The target is an SRPBCC domain-containing protein. Its binding site is a largely hydrophobic surface formed by a helix and nearby strands and loops.

Target sequence: MQATEQTTIRWPEEFQPDRCAVHVRNELEIAAPASHVWSWLVHARLWPTYYDNSHNVVFVTDTDSSILRENTRFTWRTFDVNLQSQVREYVEGERIAWDARGLLGLYVYHAWLIIPRDEHNCLVITEEAQHGLPARMSKLFFPNRMYTQHQRWLEQLQLMAKQGLPSEK

Starting design, a helical 75-residue minibinder: MDMTEEEKLKIAKKWRKEALQYAKAYAEAGDEEALKETVEFLLATYDGDAKYGKPAQDLLDTADLVRNGNYDYDN

Predicted complex (target, then binder):
Amino acid sequence: MQATEQTTIRWPEEFQPDRCAVHVRNELEIAAPASHVWSWLVHARLWPTYYDNSHNVVFVTDTDSSILRENTRFTWRTFDVNLQSQVREYVEGERIAWDARGLLGLYVYHAWLIIPRDEHNCLVITEEAQHGLPARMSKLFFPNRMYTQHQRWLEQLQLMAKQGLPSEK
Amino acid sequence: MDMTEEEKLKIAKKWRKEALQYAKAYAEAGDEEALKETVEFLLATYDGDAKYGKPAQDLLDTADLVRNGNYDYDN
Repeated sequence: MQATEQTTIRWPEEFQPDRCAVHVRNELEIAAPASHVWSWLVHARLWPTYYDNSHNVVFVTDTDSSILRENTRFTWRTFDVNLQSQVREYVEGERIAWDARGLLGLYVYHAWLIIPRDEHNCLVITEEAQHGLPARMSKLFFPNRMYTQHQRWLEQLQLMAKQGLPSEK
Repeated sequence: MDMTEEEKLKIAKKWRKEALQYAKAYAEAGDEEALKETVEFLLATYDGDAKYGKPAQDLLDTADLVRNGNYDYDN
């Protein structure tokens, strides 16, 4: 599939990858329905149950929900840093992206795109771009860590999506 | 990136000044937890490697000066 608007991440101006200190892209062909992957992905309160690089997911808005929606603000910890995050792009079943801020000027954009192949398979793309001192230092001293962890997130999404749908509680 | 350890040290030292500006802002805001996490995060980048030990100690010494209001930002 050639890159098109429907198959690429939509970056805000300040996060165009060539303007960021860090940019990582991951993808996986997942042997599960796109709707299942989407359901696990947006169920942010469940991330720590299957992605061990995520902790303490707390919703600041939409507090009666476990599911991210457009403009949901939430906090969580990943890579041993605390993030204050907000969903900025939300296209049901297809795209979700959030920005986030941490200490030392950390400012990131993490985007997801799910492309169905058939009723039992999909391509999942996730990319993250970062500004700030922690991003530059992490790239210098741990250049493969984000790629490795995001690939594990994709692999865990496949595992969970093949087993079924998350509980709505 | 095919950078040598000496080149990494040079870059890390350059970034120390930026980190101290954040530490000062956190100290002035009274955000002691952010100040502590800033120091600990930067130390974790250098901790456990003898080649980086001096930069980490310099960050600790400078963070103490900022915390106590004794750091001269113009030098």

The target's helix presents Leu133, Pro134, Arg136, Met137, Leu140 and Phe141, followed by Phe142 in a loop. Val81, Asn82, Leu103, Leu104 and Gly105 lie alongside. Here, residues numbered above 75 are the target's, and the rest are the binder's.

Every structure and binding outcome below is computed, not measured. Each step mutates the baseline, meaning the best design so far.

## Step 1: E18Y

Glu18, on binder helix 1, forms a salt bridge with target Arg136. Is E18Y worth pursuing for binding?

Prediction: No, it binds far worse. The variant cannot be placed reliably on the target, plausibly because neutral tyrosine cannot replace the charge pairing.

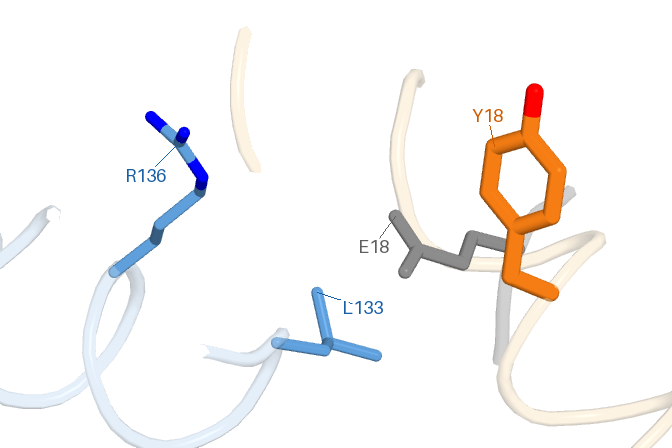
E18Y near Leu133 and Arg136, with the old side chain gray, the new one orange and target residues blue. Only one of the repeated predictions is pictured each time, with dashes for its possible hydrogen bonds; only those that persist from model to model count as bonds in the text.

## Step 2: M3W

Met3, in the binder's opening loop, rests against target Leu140. Should we expect M3W to leave binding intact, or change it?

Prediction: Change it, much for the worse. No dependable binding geometry emerges. A rigid indole may not fit where flexible methionine does.

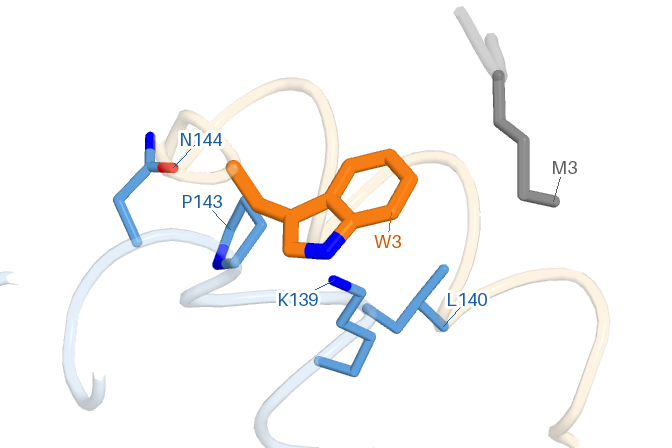
M3W overlaid on the earlier pose, near target Lys139, Leu140, Pro143 and Asn144.

## Step 3: Y46D

Tyr46, on helix 2, makes no consistent target contact. What is the effect of Y46D on binding?

Prediction: Neutral. Aspartate also stays off the target, which probably explains the tolerance, although Phe41 loses contact with Leu104. The baseline stands.

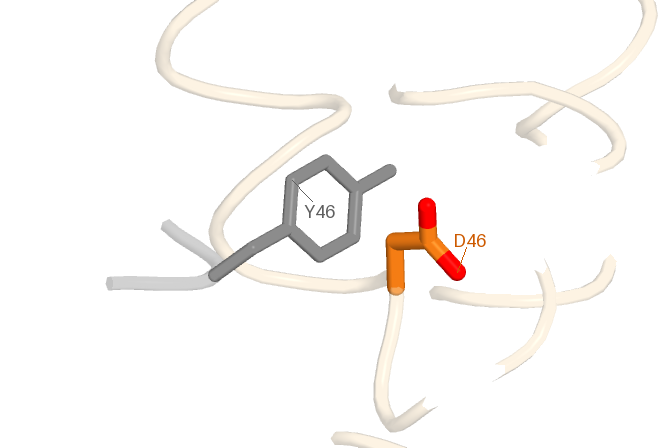
Y46D, with the old binder overlaid on the new pose and no target residue close enough to draw.

## Step 4: Y26R

Tyr26, on helix 1, lies against target Leu103 and hydrogen-bonds to the Leu104 backbone. Which tag fits Y26R: better, worse or tie?

Prediction: Worse. Arginine keeps neither interaction, and the Glu18 salt bridge is among the losses elsewhere. New hydrogen bonds from Glu37 to Asn82 apparently cannot compensate. An aromatic ring likely suits these leucines better than a charge.

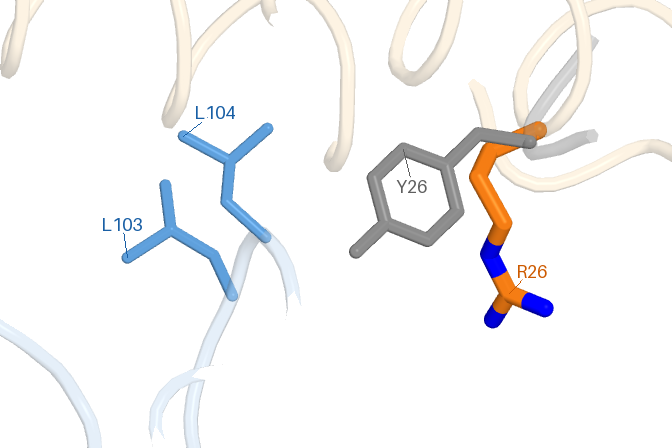
Y26R beside target Leu103 and Leu104.

## Step 5: I11F/E18D/E37R

On helix 1, Ile11 touches target Leu140 and Glu18 pairs with Arg136; on helix 2, Glu37 meets Leu103. Does I11F/E18D/E37R undermine what the baseline does well?

Prediction: Yes, severely, leaving no credible complex. Shortening the acid at position 18 may strain the salt bridge, but any of the three mutations could contribute.

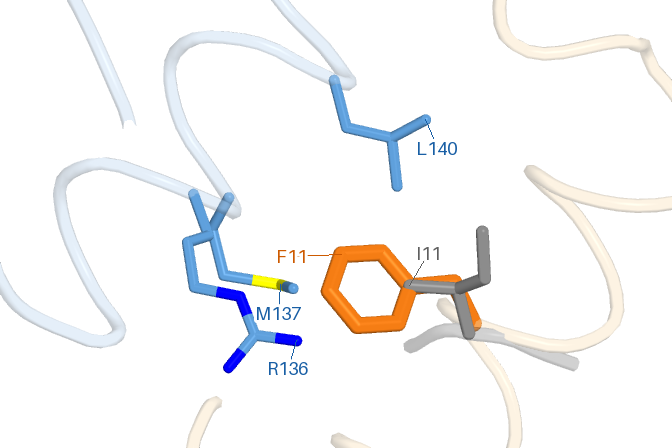
I11F near target Arg136, Met137 and Leu140.

## Step 6: E18D/T38W

Glu18 pairs with target Arg136, while Thr38 on helix 2 sits against Leu104. Does E18D/T38W bind more tightly or more loosely than the baseline?

Prediction: Far more loosely, with no reliable placement. Aspartate may fall short of Arg136, or tryptophan may crowd Leu104; neither is tested alone.

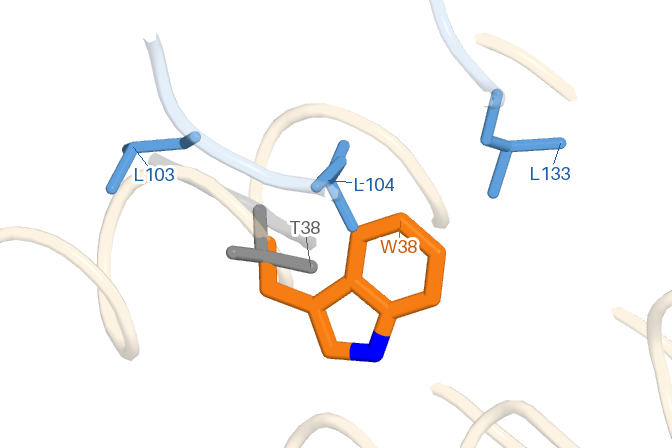
T38W overlaid on the earlier pose, near target Leu103, Leu104 and Leu133.

## Step 7: A12Y

Ala12, on helix 1, only grazes target Phe141. Is A12Y worth pursuing for binding?

Prediction: Yes, it binds better and becomes the baseline. Tyr12 reaches Met137 and Phe141, probably covering hydrophobic surface that alanine leaves open. Elsewhere, Glu37 gains hydrogen bonds to Asn82, while Met3 leaves Leu140, and Tyr26 and Ala34 leave Leu103.

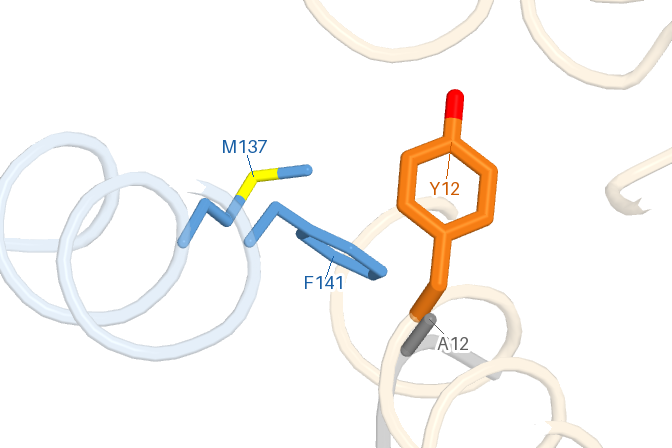
A12Y beside target Met137 and Phe141.

## Step 8: K8W/Y52Q

Lys8, on helix 1, lies across target Leu140 and Phe141; Tyr52, on helix 2, has no lasting contact. Should we expect K8W/Y52Q to leave binding intact, or change it?

Prediction: Change it, for the better, so both mutations carry forward. Trp8 touches Leu140, and Gln52 brushes Phe141 and Phe142. Tyr12 loses Met137, but Thr45 gains Phe142 and Leu59 gains Phe141. Fuller coverage of the phenylalanines may explain the gain, which cannot be assigned to either mutation alone.

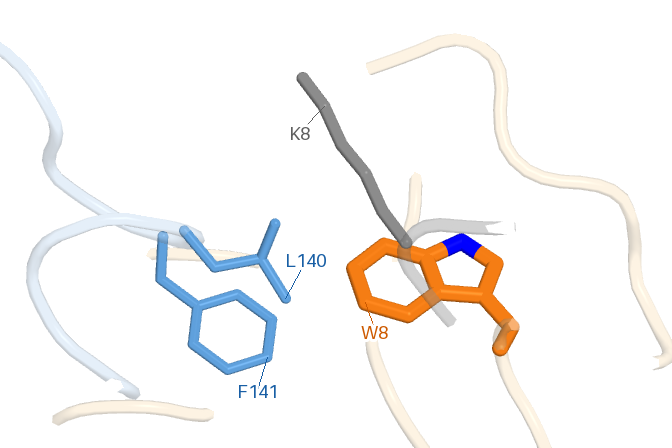
K8W near target Leu140 and Phe141, with the old binder overlaid on the new pose.

## Step 9: E18K/Q52M

Glu18 now touches target Leu133 as well as Arg136, while Gln52 skims Phe141 and Phe142. What is the effect of E18K/Q52M on binding?

Prediction: Strongly negative. No trustworthy arrangement appears. Repulsion between lysine and Arg136 is a likely cause, though Q52M may contribute.

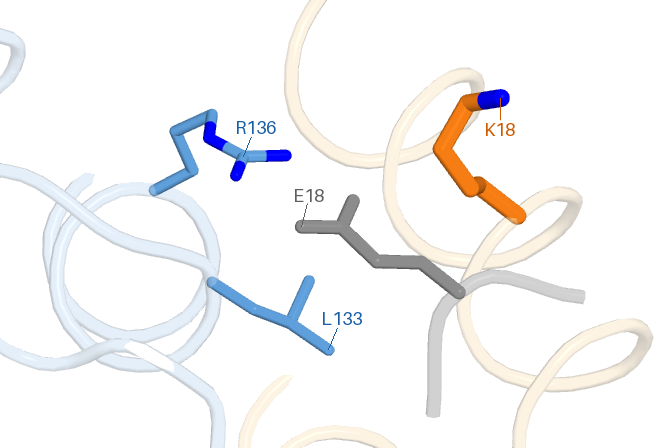
E18K overlaid on the earlier pose, near target Leu133 and Arg136.

## Step 10: M1K/W15I

Met1, in the opening loop, touches target Leu140. Trp15, on helix 1, spans Leu133, Arg136, Met137, Leu140 and Phe141. Which tag fits M1K/W15I: better, worse or tie?

Prediction: Worse, by a wide margin. Lys1 has no stable contact, and Ile15 retains only Leu133 and Met137. Losing the broad indole over the target helix probably matters most, although the mutations are not separated.

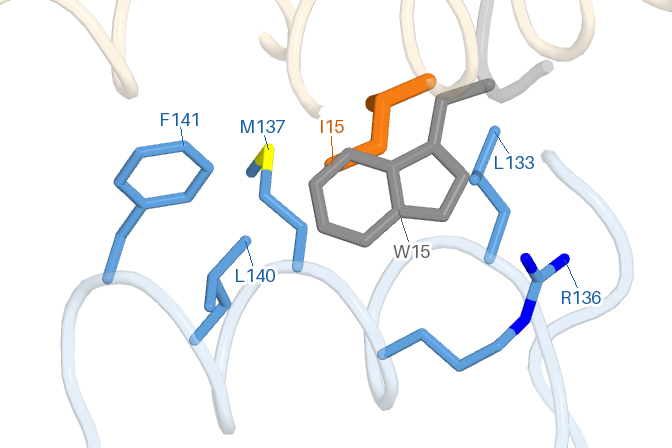
W15I among target Leu133, Arg136, Met137, Leu140 and Phe141.

## Step 11: D49Q

Asp49, on helix 2, scarcely reaches target Phe141 and Phe142. Does D49Q undermine what the baseline does well?

Prediction: No, it builds on it and is kept. Gln49 settles against Phe141. A longer, uncharged side chain is probably easier to bury beside an aromatic ring than a carboxylate.

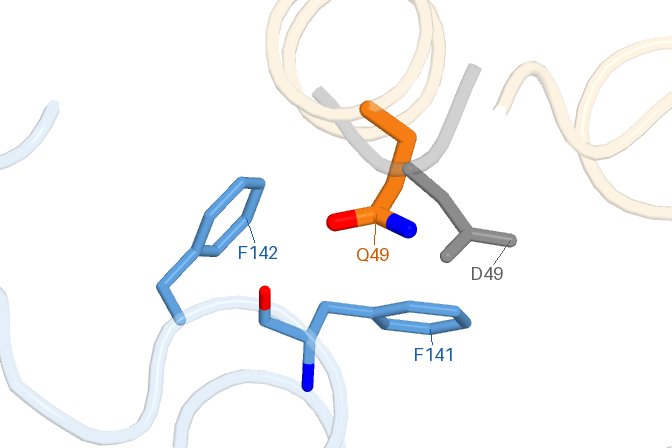
D49Q beside target Phe141 and Phe142.

## Step 12: T45V

Thr45, on helix 2, contacts target Phe141 and Phe142. Does T45V bind more tightly or more loosely than the baseline?

Prediction: Neither; it binds about as well, so threonine stays. Valine keeps both contacts and adds Met137, while Trp15 loses Arg136. The similar branched shapes suggest that size matters more here than the hydroxyl.

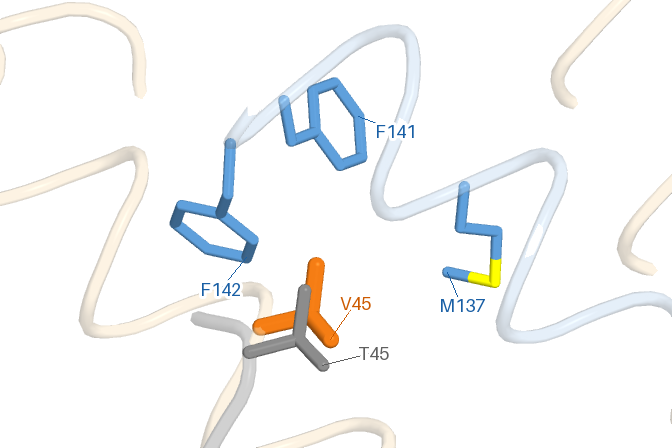
T45V near target Met137, Phe141 and Phe142.

## Step 13: E37D/F41W/G48A

On helix 2, Glu37 touches and hydrogen-bonds to target Asn82. Phe41 covers Val81, Leu103, Leu104, Pro134 and Met137, and Gly48 grazes Phe142. Is E37D/F41W/G48A worth pursuing?

Prediction: Not for binding, which is essentially unchanged; none is kept. Asp37 retains only the hydrogen bond, Trp41 loses Val81, and Ala48 meets Phe142. Small gains and losses may cancel.

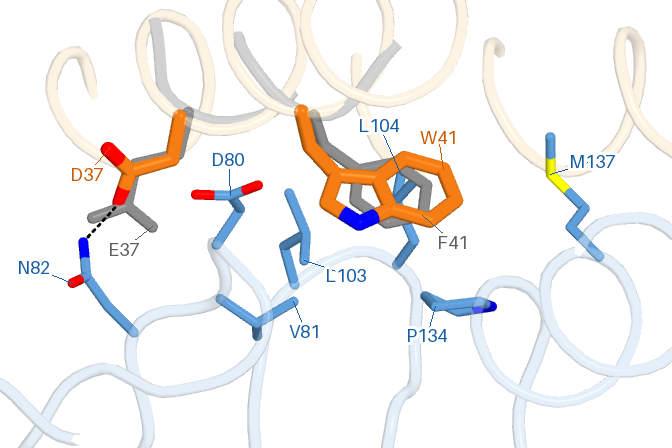
F41W and E37D near target Val81, Asn82, Leu103, Leu104, Pro134 and Met137.

## Step 14: A19L

Ala19, on helix 1, lightly touches target Leu104 and Leu133. Should we expect A19L to leave binding intact, or change it?

Prediction: Leave it intact, and alanine stays. Leu19 engages both leucines and Met137, but Trp15 loses Arg136, possibly offsetting the added packing.

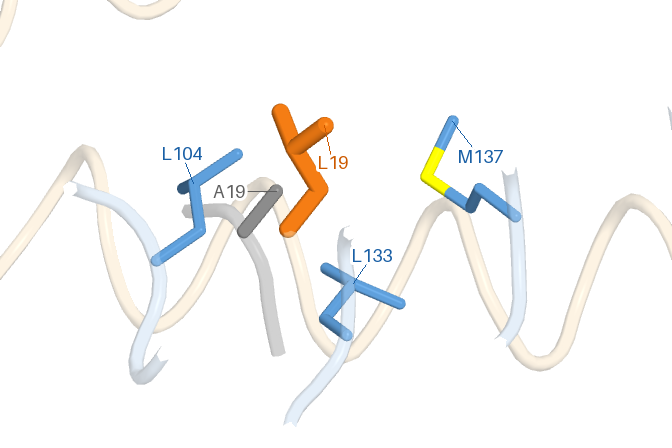
A19L near target Leu104, Leu133 and Met137.

## Step 15: W8K/L9Q/D58F

Trp8 now rests on target Leu140 and Phe141. Neither neighboring Leu9 nor Asp58, on helix 3, consistently touches the target. What is the effect of W8K/L9Q/D58F on binding?

Prediction: Positive. All three enter the baseline. Lys8 and Gln9 hold no persistent contacts, but Phe58 meets Met137 and Phe141, Ala56 gains Phe141, and Leu59 gains Met137. Drawing helix 3 onto this hydrophobic patch is a plausible explanation, though no variant isolates D58F.

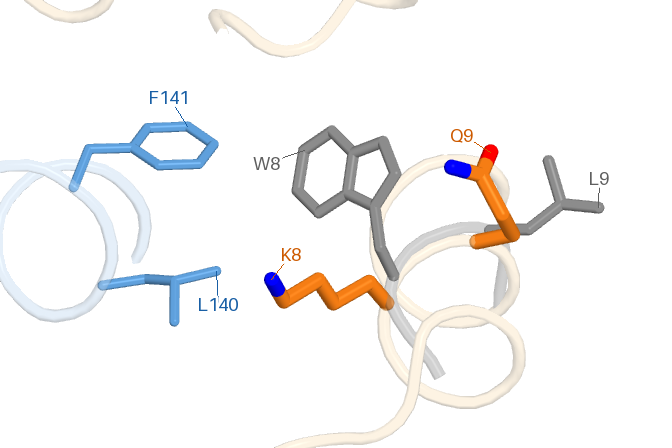
W8K and L9Q with target Leu140 and Phe141.

## Step 16: A19V

Ala19 still only skims target Leu104 and Leu133. Which tag fits A19V: better, worse or tie?

Prediction: Tie, so the baseline stands. Valine contacts Leu104, and Leu59 shifts from Met137 to Phe141. As with leucine, this position seems to accept extra bulk without rewarding it.

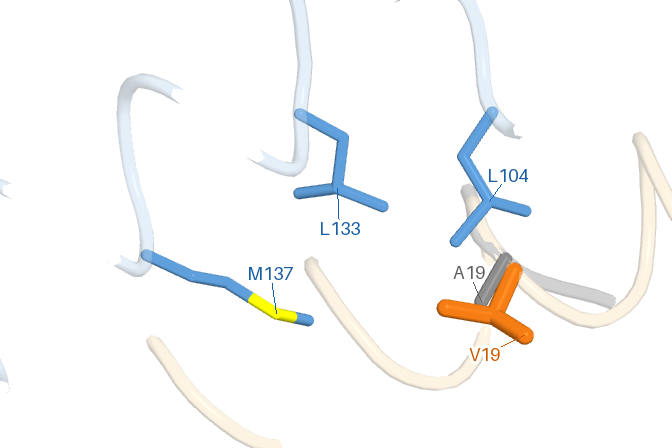
A19V near target Leu104, Leu133 and Met137.

## Step 17: L42Y

Leu42, on helix 2, makes marginal contact with target Met137. Does L42Y undermine what the baseline does well?

Prediction: No, it keeps pace, but is not adopted. Tyr42 presses against Met137 while Phe58 and Leu59 lose it, the latter moving to Phe141. This looks like redistributed packing with little net gain.

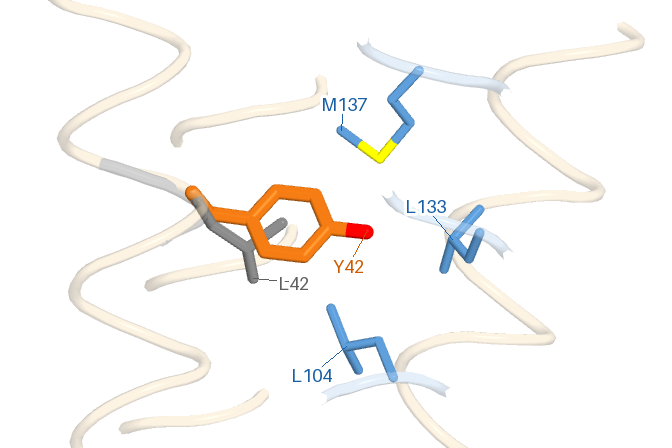
L42Y near target Leu104, Leu133 and Met137.

## What the predictions favor

The best design, from step 15, carries L9Q/A12Y/D49Q/Y52Q/D58F. It is predicted to bind far better than the start, with a confidently modelled interface.

Final sequence: MDMTEEEKQKIYKKWRKEALQYAKAYAEAGDEEALKETVEFLLATYDGQAKQGKPAQFLLDTADLVRNGNYDYDN

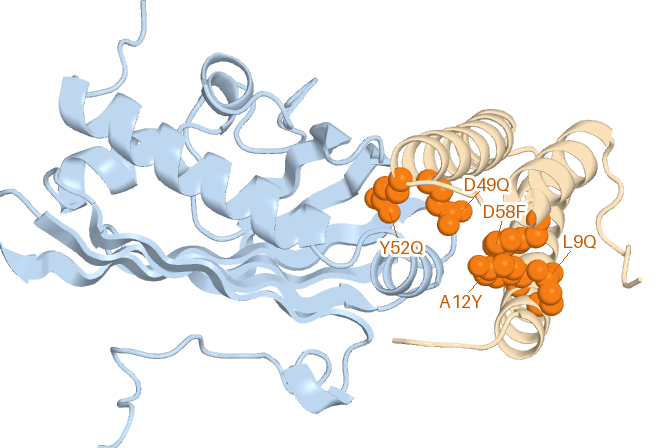
The final complex, with the target pale blue, the binder pale orange and side chains that differ from the start as orange spheres.

The predictions favor broad aromatic coverage of this target: Trp15 across its helix, Phe41 between Leu104 and Met137, Tyr22 over Leu104 and Gly105, and Tyr12 and Phe58 around Phe141. Uncharged Thr45, Gln49 and Gln52 line Phe141 and Phe142, with Gln52 hydrogen-bonding to the Phe141 backbone.

They also favor polar anchors: Glu18 paired with Arg136, Tyr26 bonded to the Leu104 backbone, and a hydrogen-bond partner for Asn82 at position 37. They argue against replacing Glu18, or placing arginine at 26 or tryptophan at 3. Shrinking Trp15 and enlarging Thr38 also look risky, though both appear only alongside other mutations. Extra packing at positions 19, 42 and 45 is tolerated but brings no clear predicted benefit.